Mutations in a nanobody designed against a PqqD family protein

The target is a PqqD family protein from Streptomycetaceae, with the sequence: MLTVAPDVYHAGSAEGTAILDARTGRWLMLDTDASRIWQALTVRGGTEGLAEEIAIPAGLDPAAVHQQIRGFLDDLTARGLLTDPAAGPDRSRWGRGRAR

The starting nanobody, numbered sequentially along its chain, is: QVQLQESGGGLVQAGGSLRLSCAASGSILRNNPAGWYRQAPGKEREFVAGIFGDGDTAYADSVKGRFTISRDNAKNTVYLQMNSLKPEDTAVYYCAVPKPIRTGGEHRIAFNIGYWGQGTQVTVSS

Predicted starting complex, target first:
């Protein structure tokens, strides 16, 4: 389960979501669409069913929306804004096989 | 063109206090995210404190409990109250406001700080 990384802060508004990585001092500003994904993760604990919730009322392909959600979460994880607590330290992966 | 101007820096003894101000042309500080950063001689710039549009705040671990960021929307001004100052707090302090970066449609992610002040020197003597 992906969670917000340590020392990463966020606040939502009608315009979107601001994210601050206090370790680096870097900000990310999410628009309304990206904020829905972020809020599903941070408030509901995950994005299960989110692709269908977005796609069906809008007449969009749920598979395409699912791919966009996955890509967004992967990007946030690669940037260190999300983490998977279940992944823990793994000696077979330290410094090798888990690049970025 | 947006301009930020810091003020309130100076020389203070360890244990003392200072209050920094960041004023902006226009309303860019009103209800927008803003942050304080600092850079000591020979060191990289580091994050100090941030304030969100809704007033929520975040702090670097090194200043938690000693520094307070705040905003006065009517004055279009952001403050940094610095208490219990230590020699290691000596630095040039910068105010900054991030530029919006849209991620719609493509879900692209970019980190930017868009507008910076000129900096104000804080020197804490032991």
């Amino acid at each position: 389960m992906l969670t917000v990384a340590p020392d990463v802060y966020h606040a939502g508004s009608a315009e979107g979501t601001a994210i601050l990585d206090a370790r680096t001092g870097r900000w990310l500003m999410l628009d309304t669409d990206a904020s829905r994904i972020w809020q599903a993760l941070t408030v509901r604990g995950g994005t299960e069913g989110l692709a269908e919730e977005i796609a069906i009322p809008a007449g969009l392909d749920p598979a395409a929306v699912h791919q966009q959600i996955r890509g967004f979460l992967d990007d946030l994880t690669a940037r260190g804004l999300l983490t998977d607590p279940a992944a823990g330290p793994d000696r077979s992966r330290w410094g090798r096989g888990r690049a970025r | 063109q947006v301009q930020l101007q810091e003020s309130g820096g100076g020389l203070v003894q360890a244990g003392g206090s200072l209050r920094l101000s960041c004023a902006a042309s226009g309303s860019i500080l009103r209800n927008n995210p803003a942050g304080w950063y600092r850079q000591a001689p020979g060191k990289e710039r580091e994050f100090v404190a941030g304030i969100f549009g809704d007033g929520d705040t975040a702090y670097a671990d090194s200043v938690k409990g000693r520094f307070t960021i705040s905003r006065d929307n009517a004055k279009n001004t952001v403050y940094l109250q610095m208490n219990s100052l230590k020699p290691e707090d000596t630095a040039v302090y910068y105010c900054a406001v991030p530029k919006p970066i849209r991620t719609g449609g493509e879900h692209r992610i970019a980190f930017n700080i868009g507008y910076w002040g000129q900096g104000t020197q804080v020197t804490v003597s032991s």

All structures and outcomes described here are computational predictions, and none comes from an experiment.

Trial 1 changes F to L at position 111, in the nanobody's CDR3, and ranks about level with the starting design, which remains the current lead. F111 lies against target residues R26, L28, R79 and L81, whereas the smaller leucine keeps only R26. Losing the others costs little, which suggests that the ring contributes less than its contacts imply.

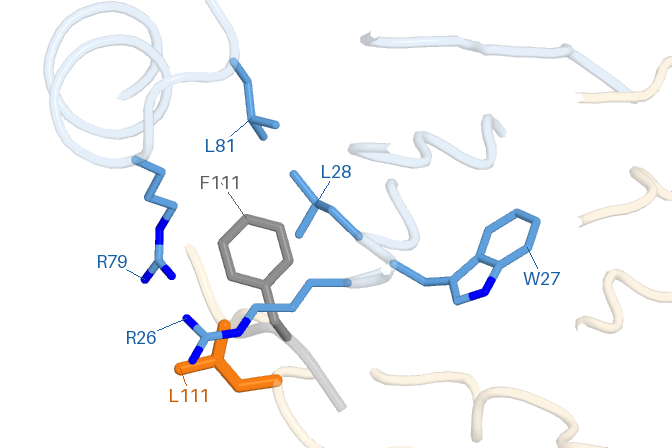
F to L at position 111 beside target R26, W27, L28, R79 and L81, with the old side chain in gray, the new one in orange and target residues in blue. Dashes in these pictures mark polar contacts in a single prediction; the description keeps to bonds found in a majority of the models.

Trial 2 combines P to L at position 33, in CDR1, with I to L at position 101, in CDR3, and scores below the current lead. P33 rests on target W27 and M29; leucine keeps W27 but exchanges M29 for A18. Position 101 stays at the margin of the interface. The nanobody shifts, so that its Y37, P100 and N112 gain contacts while its F52 comes away from target W27. The longer side chain at 33 may disturb the fit around this tryptophan, although neither mutation is tested alone.

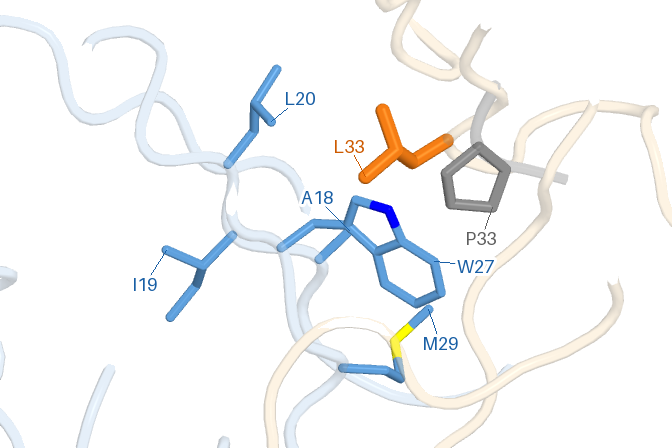
P to L at position 33, with target A18, I19, L20, W27 and M29.

In trial 3, G to H at position 105 and A to Q at position 110 leave the ranking essentially unchanged, and neither is kept. Before and after, these CDR3 residues only graze target D31 and L28, respectively, so the larger polar side chains appear to find no new partner.

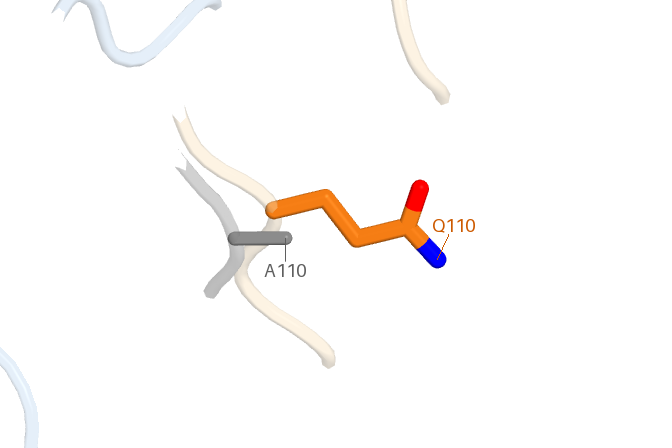
A to Q at position 110, with no target residue near enough to be drawn.

Trial 4 makes two CDR2 mutations, I to W at position 51 and A to G at position 58, and ranks far worse. In the current lead, I51 scarcely reaches target W27 and A58 sits against target Y9. The variant cannot be placed reliably on the target. Glycine removes the methyl group that meets the tyrosine, and tryptophan may be too bulky for its surroundings, so either could be responsible.

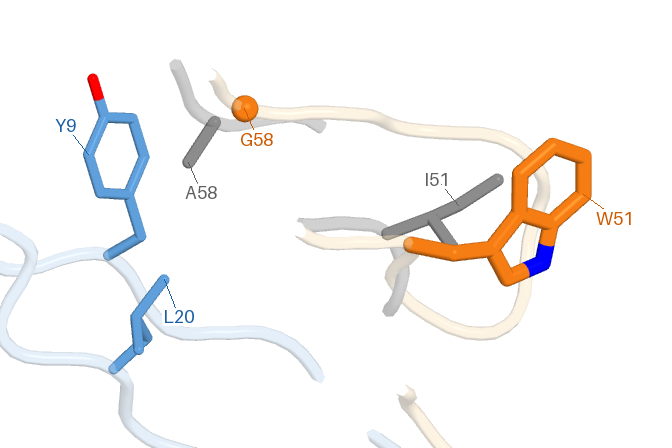
A to G at position 58 and I to W at position 51, with target Y9 and L20.

Trial 5, F to K at position 52, is expected to give a much weaker binder. This CDR2 phenylalanine covers a largely nonpolar patch formed by target Y9, H10, A11, A18, L20 and W27. With lysine, no dependable binding arrangement emerges. A likely reason is that a flexible, charged side chain replaces a flat ring on a patch with no acidic partner for it.

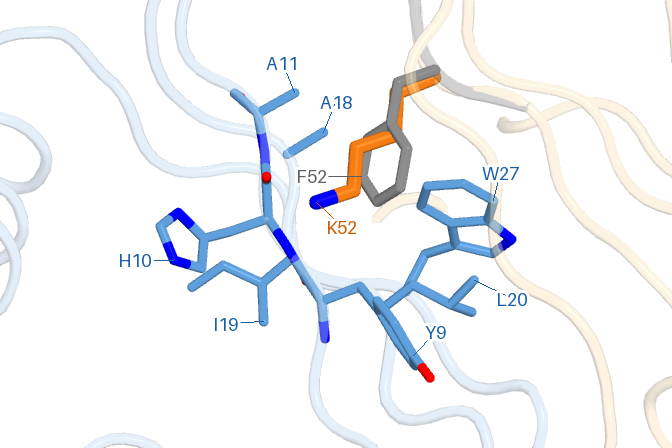
F to K at position 52, overlaid on the earlier design's pose, with target Y9, H10, A11, A18, L20 and W27.

Trial 6 pairs I to N at position 51 with A to S at position 110 and is inferior by the score. The original residues only brush target W27 and L28, respectively, and the variant's placement is uncertain, so the contacts do not explain the decline. One possibility is that a nonpolar residue at 51 supports the nanobody's own fold.

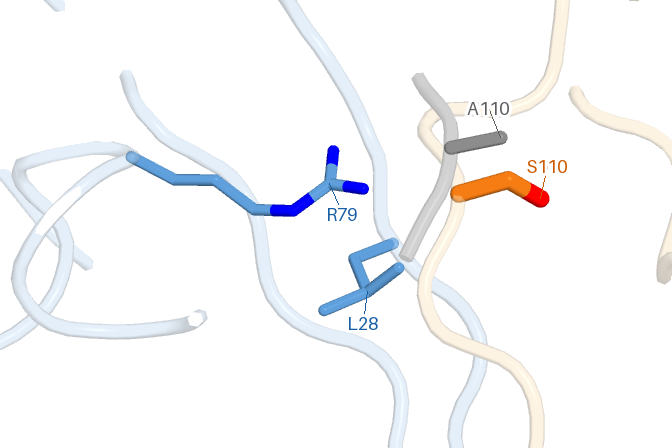
A to S at position 110, with target L28 and R79.

Trial 7 introduces P to K at position 98 and N to R at position 112, and scores far below the current lead. P98 presses on target W27, which N112 touches lightly, and the variant has no well-defined position on the target. Two long, positive side chains may crowd the tryptophan, and losing proline may loosen CDR3, but these effects cannot be separated.

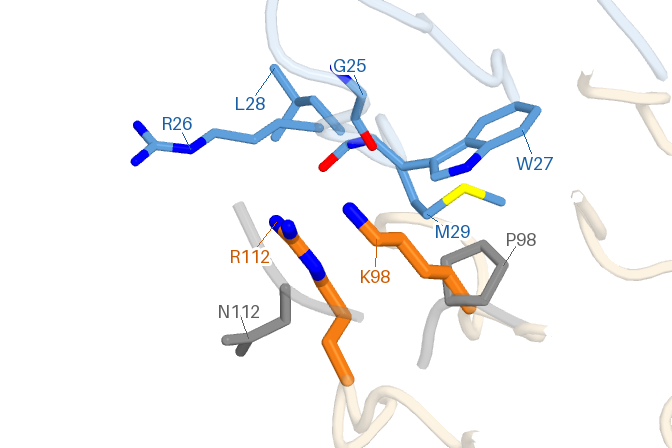
P to K at position 98 and N to R at position 112, overlaid on the earlier design's pose, with target G25 through M29.

With F to L at position 52, trial 8 scores about the same as the current lead, which retains phenylalanine. Leucine preserves the contacts with target Y9, H10, A11 and W27 and loses A18 and L20, while nanobody D54 gains contact with target A11. A sizeable nonpolar side chain thus seems sufficient here, even without an aromatic ring.

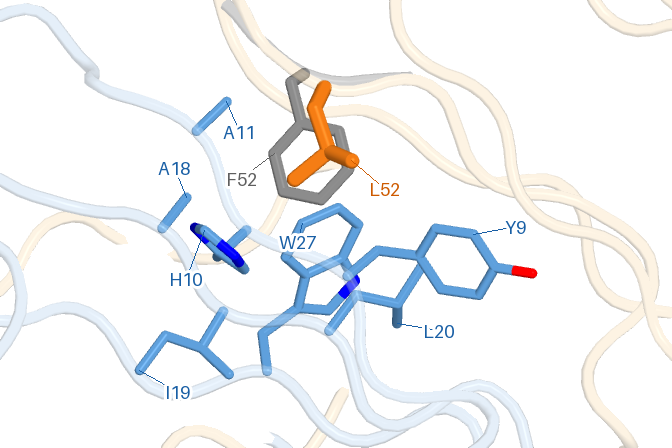
F to L at position 52, with target Y9, H10, A11, A18, L20 and W27.

Trial 9 joins F to S at position 52 with G to N at position 104 and ranks far worse. The complex is too uncertain to assign new contacts. Serine is probably too small and polar to cover the patch beneath F52, whereas G104 only skirts target D31. Position 52 is therefore the likelier cause, though replacing glycine could also alter CDR3.

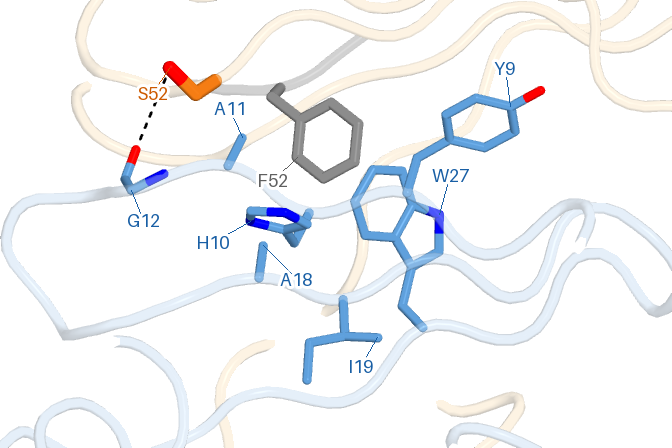
F to S at position 52, with target Y9, H10, A11, G12, A18 and W27.

In trial 10, F to V at position 52 and G to S at position 105 yield a predicted weaker binder. Valine still meets target H10, A11, L20 and W27 but misses Y9 and A18, and position 105 loses its faint contact with target D31. Nanobody P33 picks up target A18, and nanobody D61 no longer lies near the like charge of target D7, yet these changes do not compensate. Leucine reaches target Y9 and is tolerated, so valine may be too short, although the second mutation could contribute.

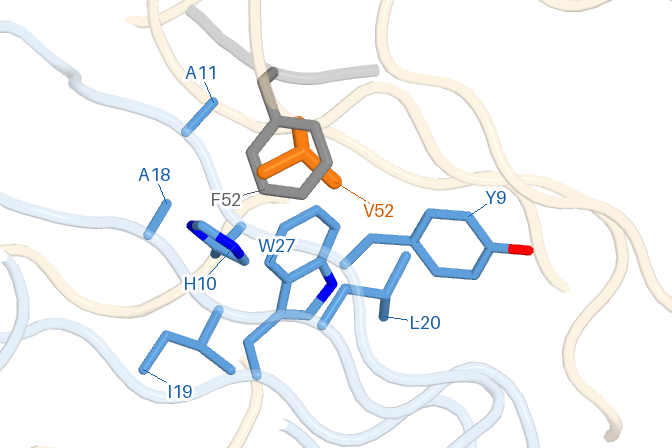
F to V at position 52, with target Y9, H10, A11, A18, L20 and W27.

Trial 11 changes P to A at position 98 and T to S at position 103, and scores below the current lead. Alanine maintains the contact with target W27, while serine loses a marginal one with target D31. The nanobody shifts, and its A110 gains a backbone hydrogen bond to target M29. These contacts do not readily explain the result, which may reflect the loss of proline's rigidity.

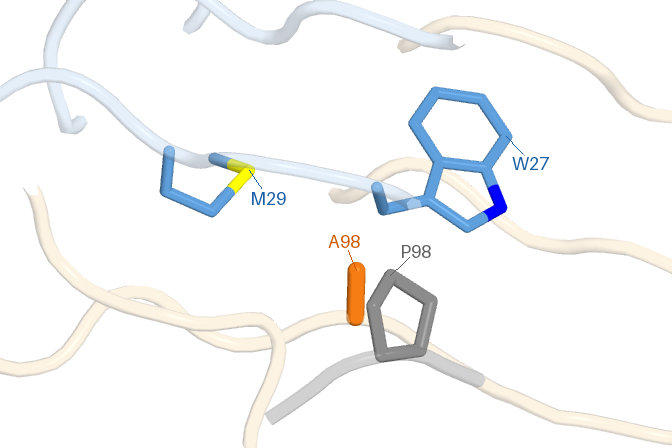
P to A at position 98, with target W27 and M29.

Trial 12, A to P at position 58, is far inferior by the score. Alanine fits against target Y9, but the proline variant has no trustworthy placement. Proline restricts the backbone and removes its amide hydrogen, so it plausibly distorts this end of CDR2.

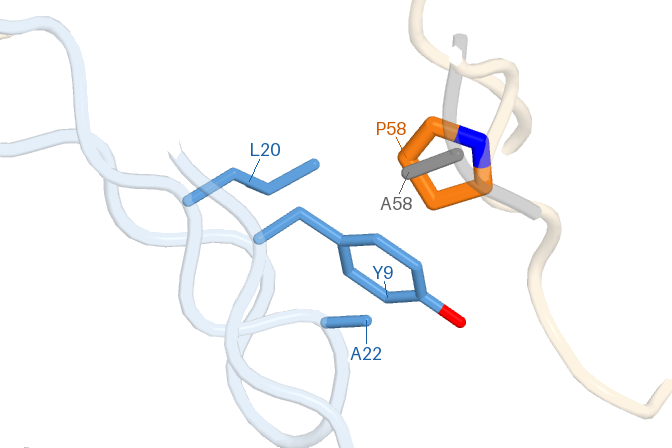
A to P at position 58, with target Y9, L20 and A22.

Trial 13 combines F to N at position 52 with I to R at position 109 and is expected to bind much more weakly. In the current lead, I109 lies against target L28, D75, L76 and R79, with a backbone hydrogen bond to R79. The variant's contacts cannot be assigned with confidence. Both mutations put a polar or charged group in place of a well-packed nonpolar one, and the new arginine might also be repelled by target R79.

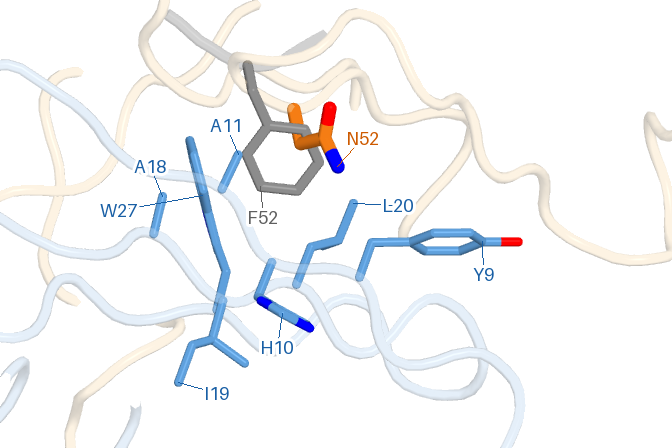
F to N at position 52, with target Y9, H10, A11, A18, L20 and W27.

Trial 14 changes F to D at position 111 and ranks better, becoming the current lead. Aspartate gives up the ring's contacts with target R26 and L81, keeps L28 and forms a salt bridge with R79. Elsewhere in CDR3, I101 and R108 settle against target D31, with R108 adding a hydrogen bond between the backbones. Charge pairing appears to suit this arginine-flanked site better than nonpolar bulk, and it may help the rest of the loop to seat.

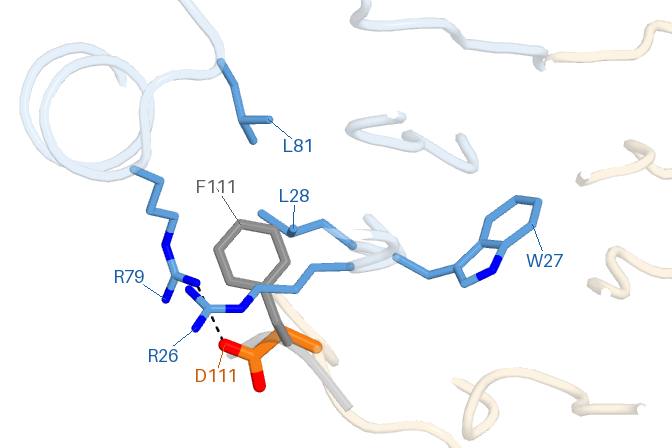
F to D at position 111, with target R26, W27, L28, R79 and L81.

Trial 15 adds F to Y at position 52 and A to V at position 58 to the D111 design and scores far below it. No reliable complex is predicted. Both original residues touch target Y9, and both replacements are larger. The tyrosine hydroxyl may be poorly accommodated on the nonpolar patch, or the branched valine may crowd its neighbours; the trial does not distinguish the two.

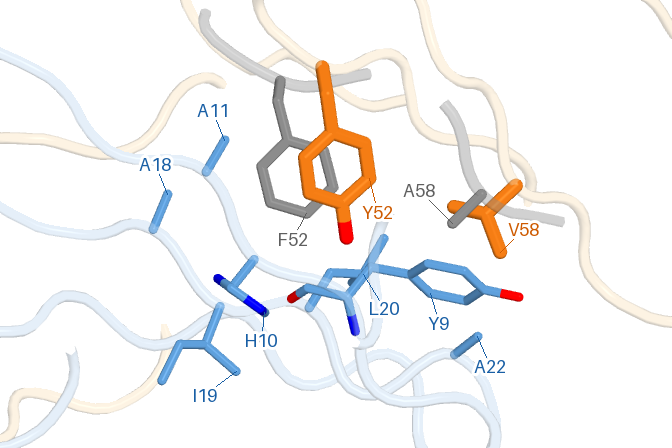
F to Y at position 52 and A to V at position 58, with target Y9, H10, A11, A18, L20 and A22.

In trial 16, D to V at position 111 ranks worse than the current lead. Valine makes no lasting contact with the target, forfeiting both L28 and the salt bridge to R79. Nanobody I101 also comes away from target M29, L30 and D31. This supports the inference that aspartate helps hold the wider CDR3 loop in place.

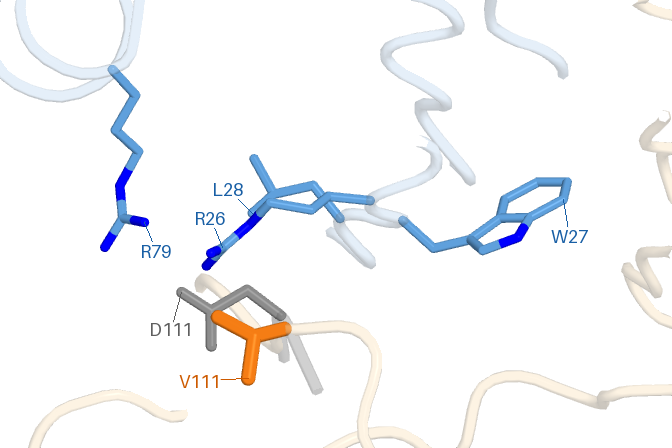
D to V at position 111, with target R26, W27, L28 and R79.

Trial 17 makes G to S at position 53 and H to E at position 107 and is superior by the score, so both are kept. G53 has no stable target contact, while serine lightly touches target S13. H107, which rests on target Q68 and F72 in the starting design, only grazes target D31 in the current lead, as does glutamate. Nanobody R108 gains contact with target D33, and nanobody I109 leaves target F72. The mutated residues' own contacts do not explain the gain, which may be indirect and cannot be credited to either alone.

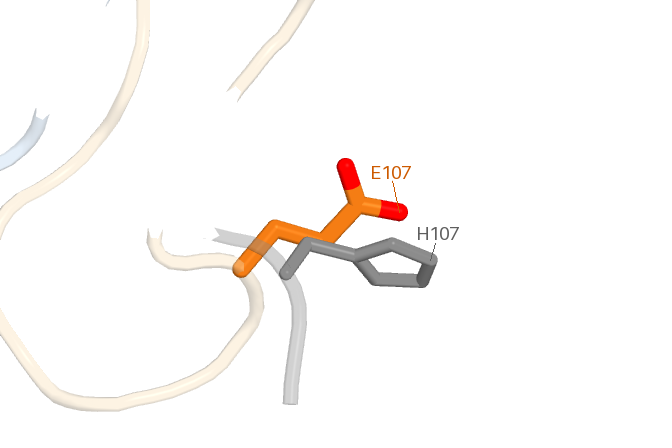
H to E at position 107, with no target residue near enough to be drawn.

The best design overall carries G to S at position 53, H to E at position 107 and F to D at position 111. It ranks far better than the starting design, and its interface is predicted with confidence.

Its sequence is: QVQLQESGGGLVQAGGSLRLSCAASGSILRNNPAGWYRQAPGKEREFVAGIFSDGDTAYADSVKGRFTISRDNAKNTVYLQMNSLKPEDTAVYYCAVPKPIRTGGEERIADNIGYWGQGTQVTVSS

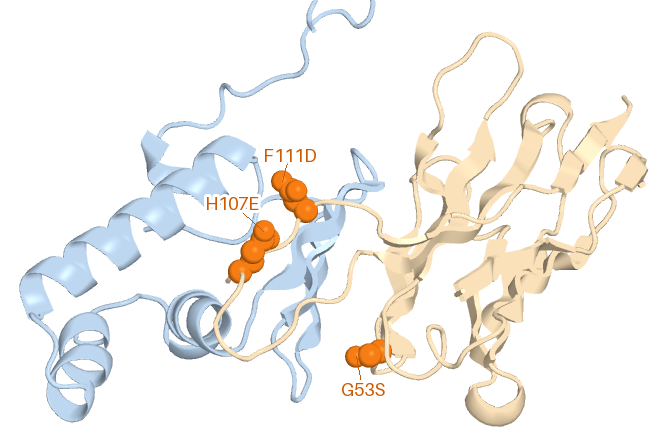
The whole final complex, with the target in pale blue, the nanobody in pale orange and the side chains that differ from the start as orange spheres.

The predictions favor a binder that covers the target's strand surface with nonpolar side chains. Nanobody position 52 suits phenylalanine or leucine, against target Y9, H10, A11 and W27, with a small alanine at 58 beside it. Nanobody P33 and P98 both rest on target W27 and M29. In the framework, F47 meets target L20, A22 and G25, and Y37 hydrogen-bonds to target G25 and W27, although neither position is varied.

Along CDR3, the predictions favor complementary charge, most clearly an aspartate at 111 paired with target R79. In the final model, nanobody R108 also forms salt bridges with target D31 and D33, nanobody I101 and I109 cover target L28 through D31, and the backbones of nanobody R108 and A110 bond to those of target D31 and M29. Nanobody S53 and E107 are favored as a pair. The clearest choices to avoid are lysine at 52, proline at 58 and valine in place of aspartate at 111. Small or polar residues at 52, and the tested replacements of nanobody P33, I51, P98 and I109, also appear unfavorable, though that evidence comes only from combined mutations.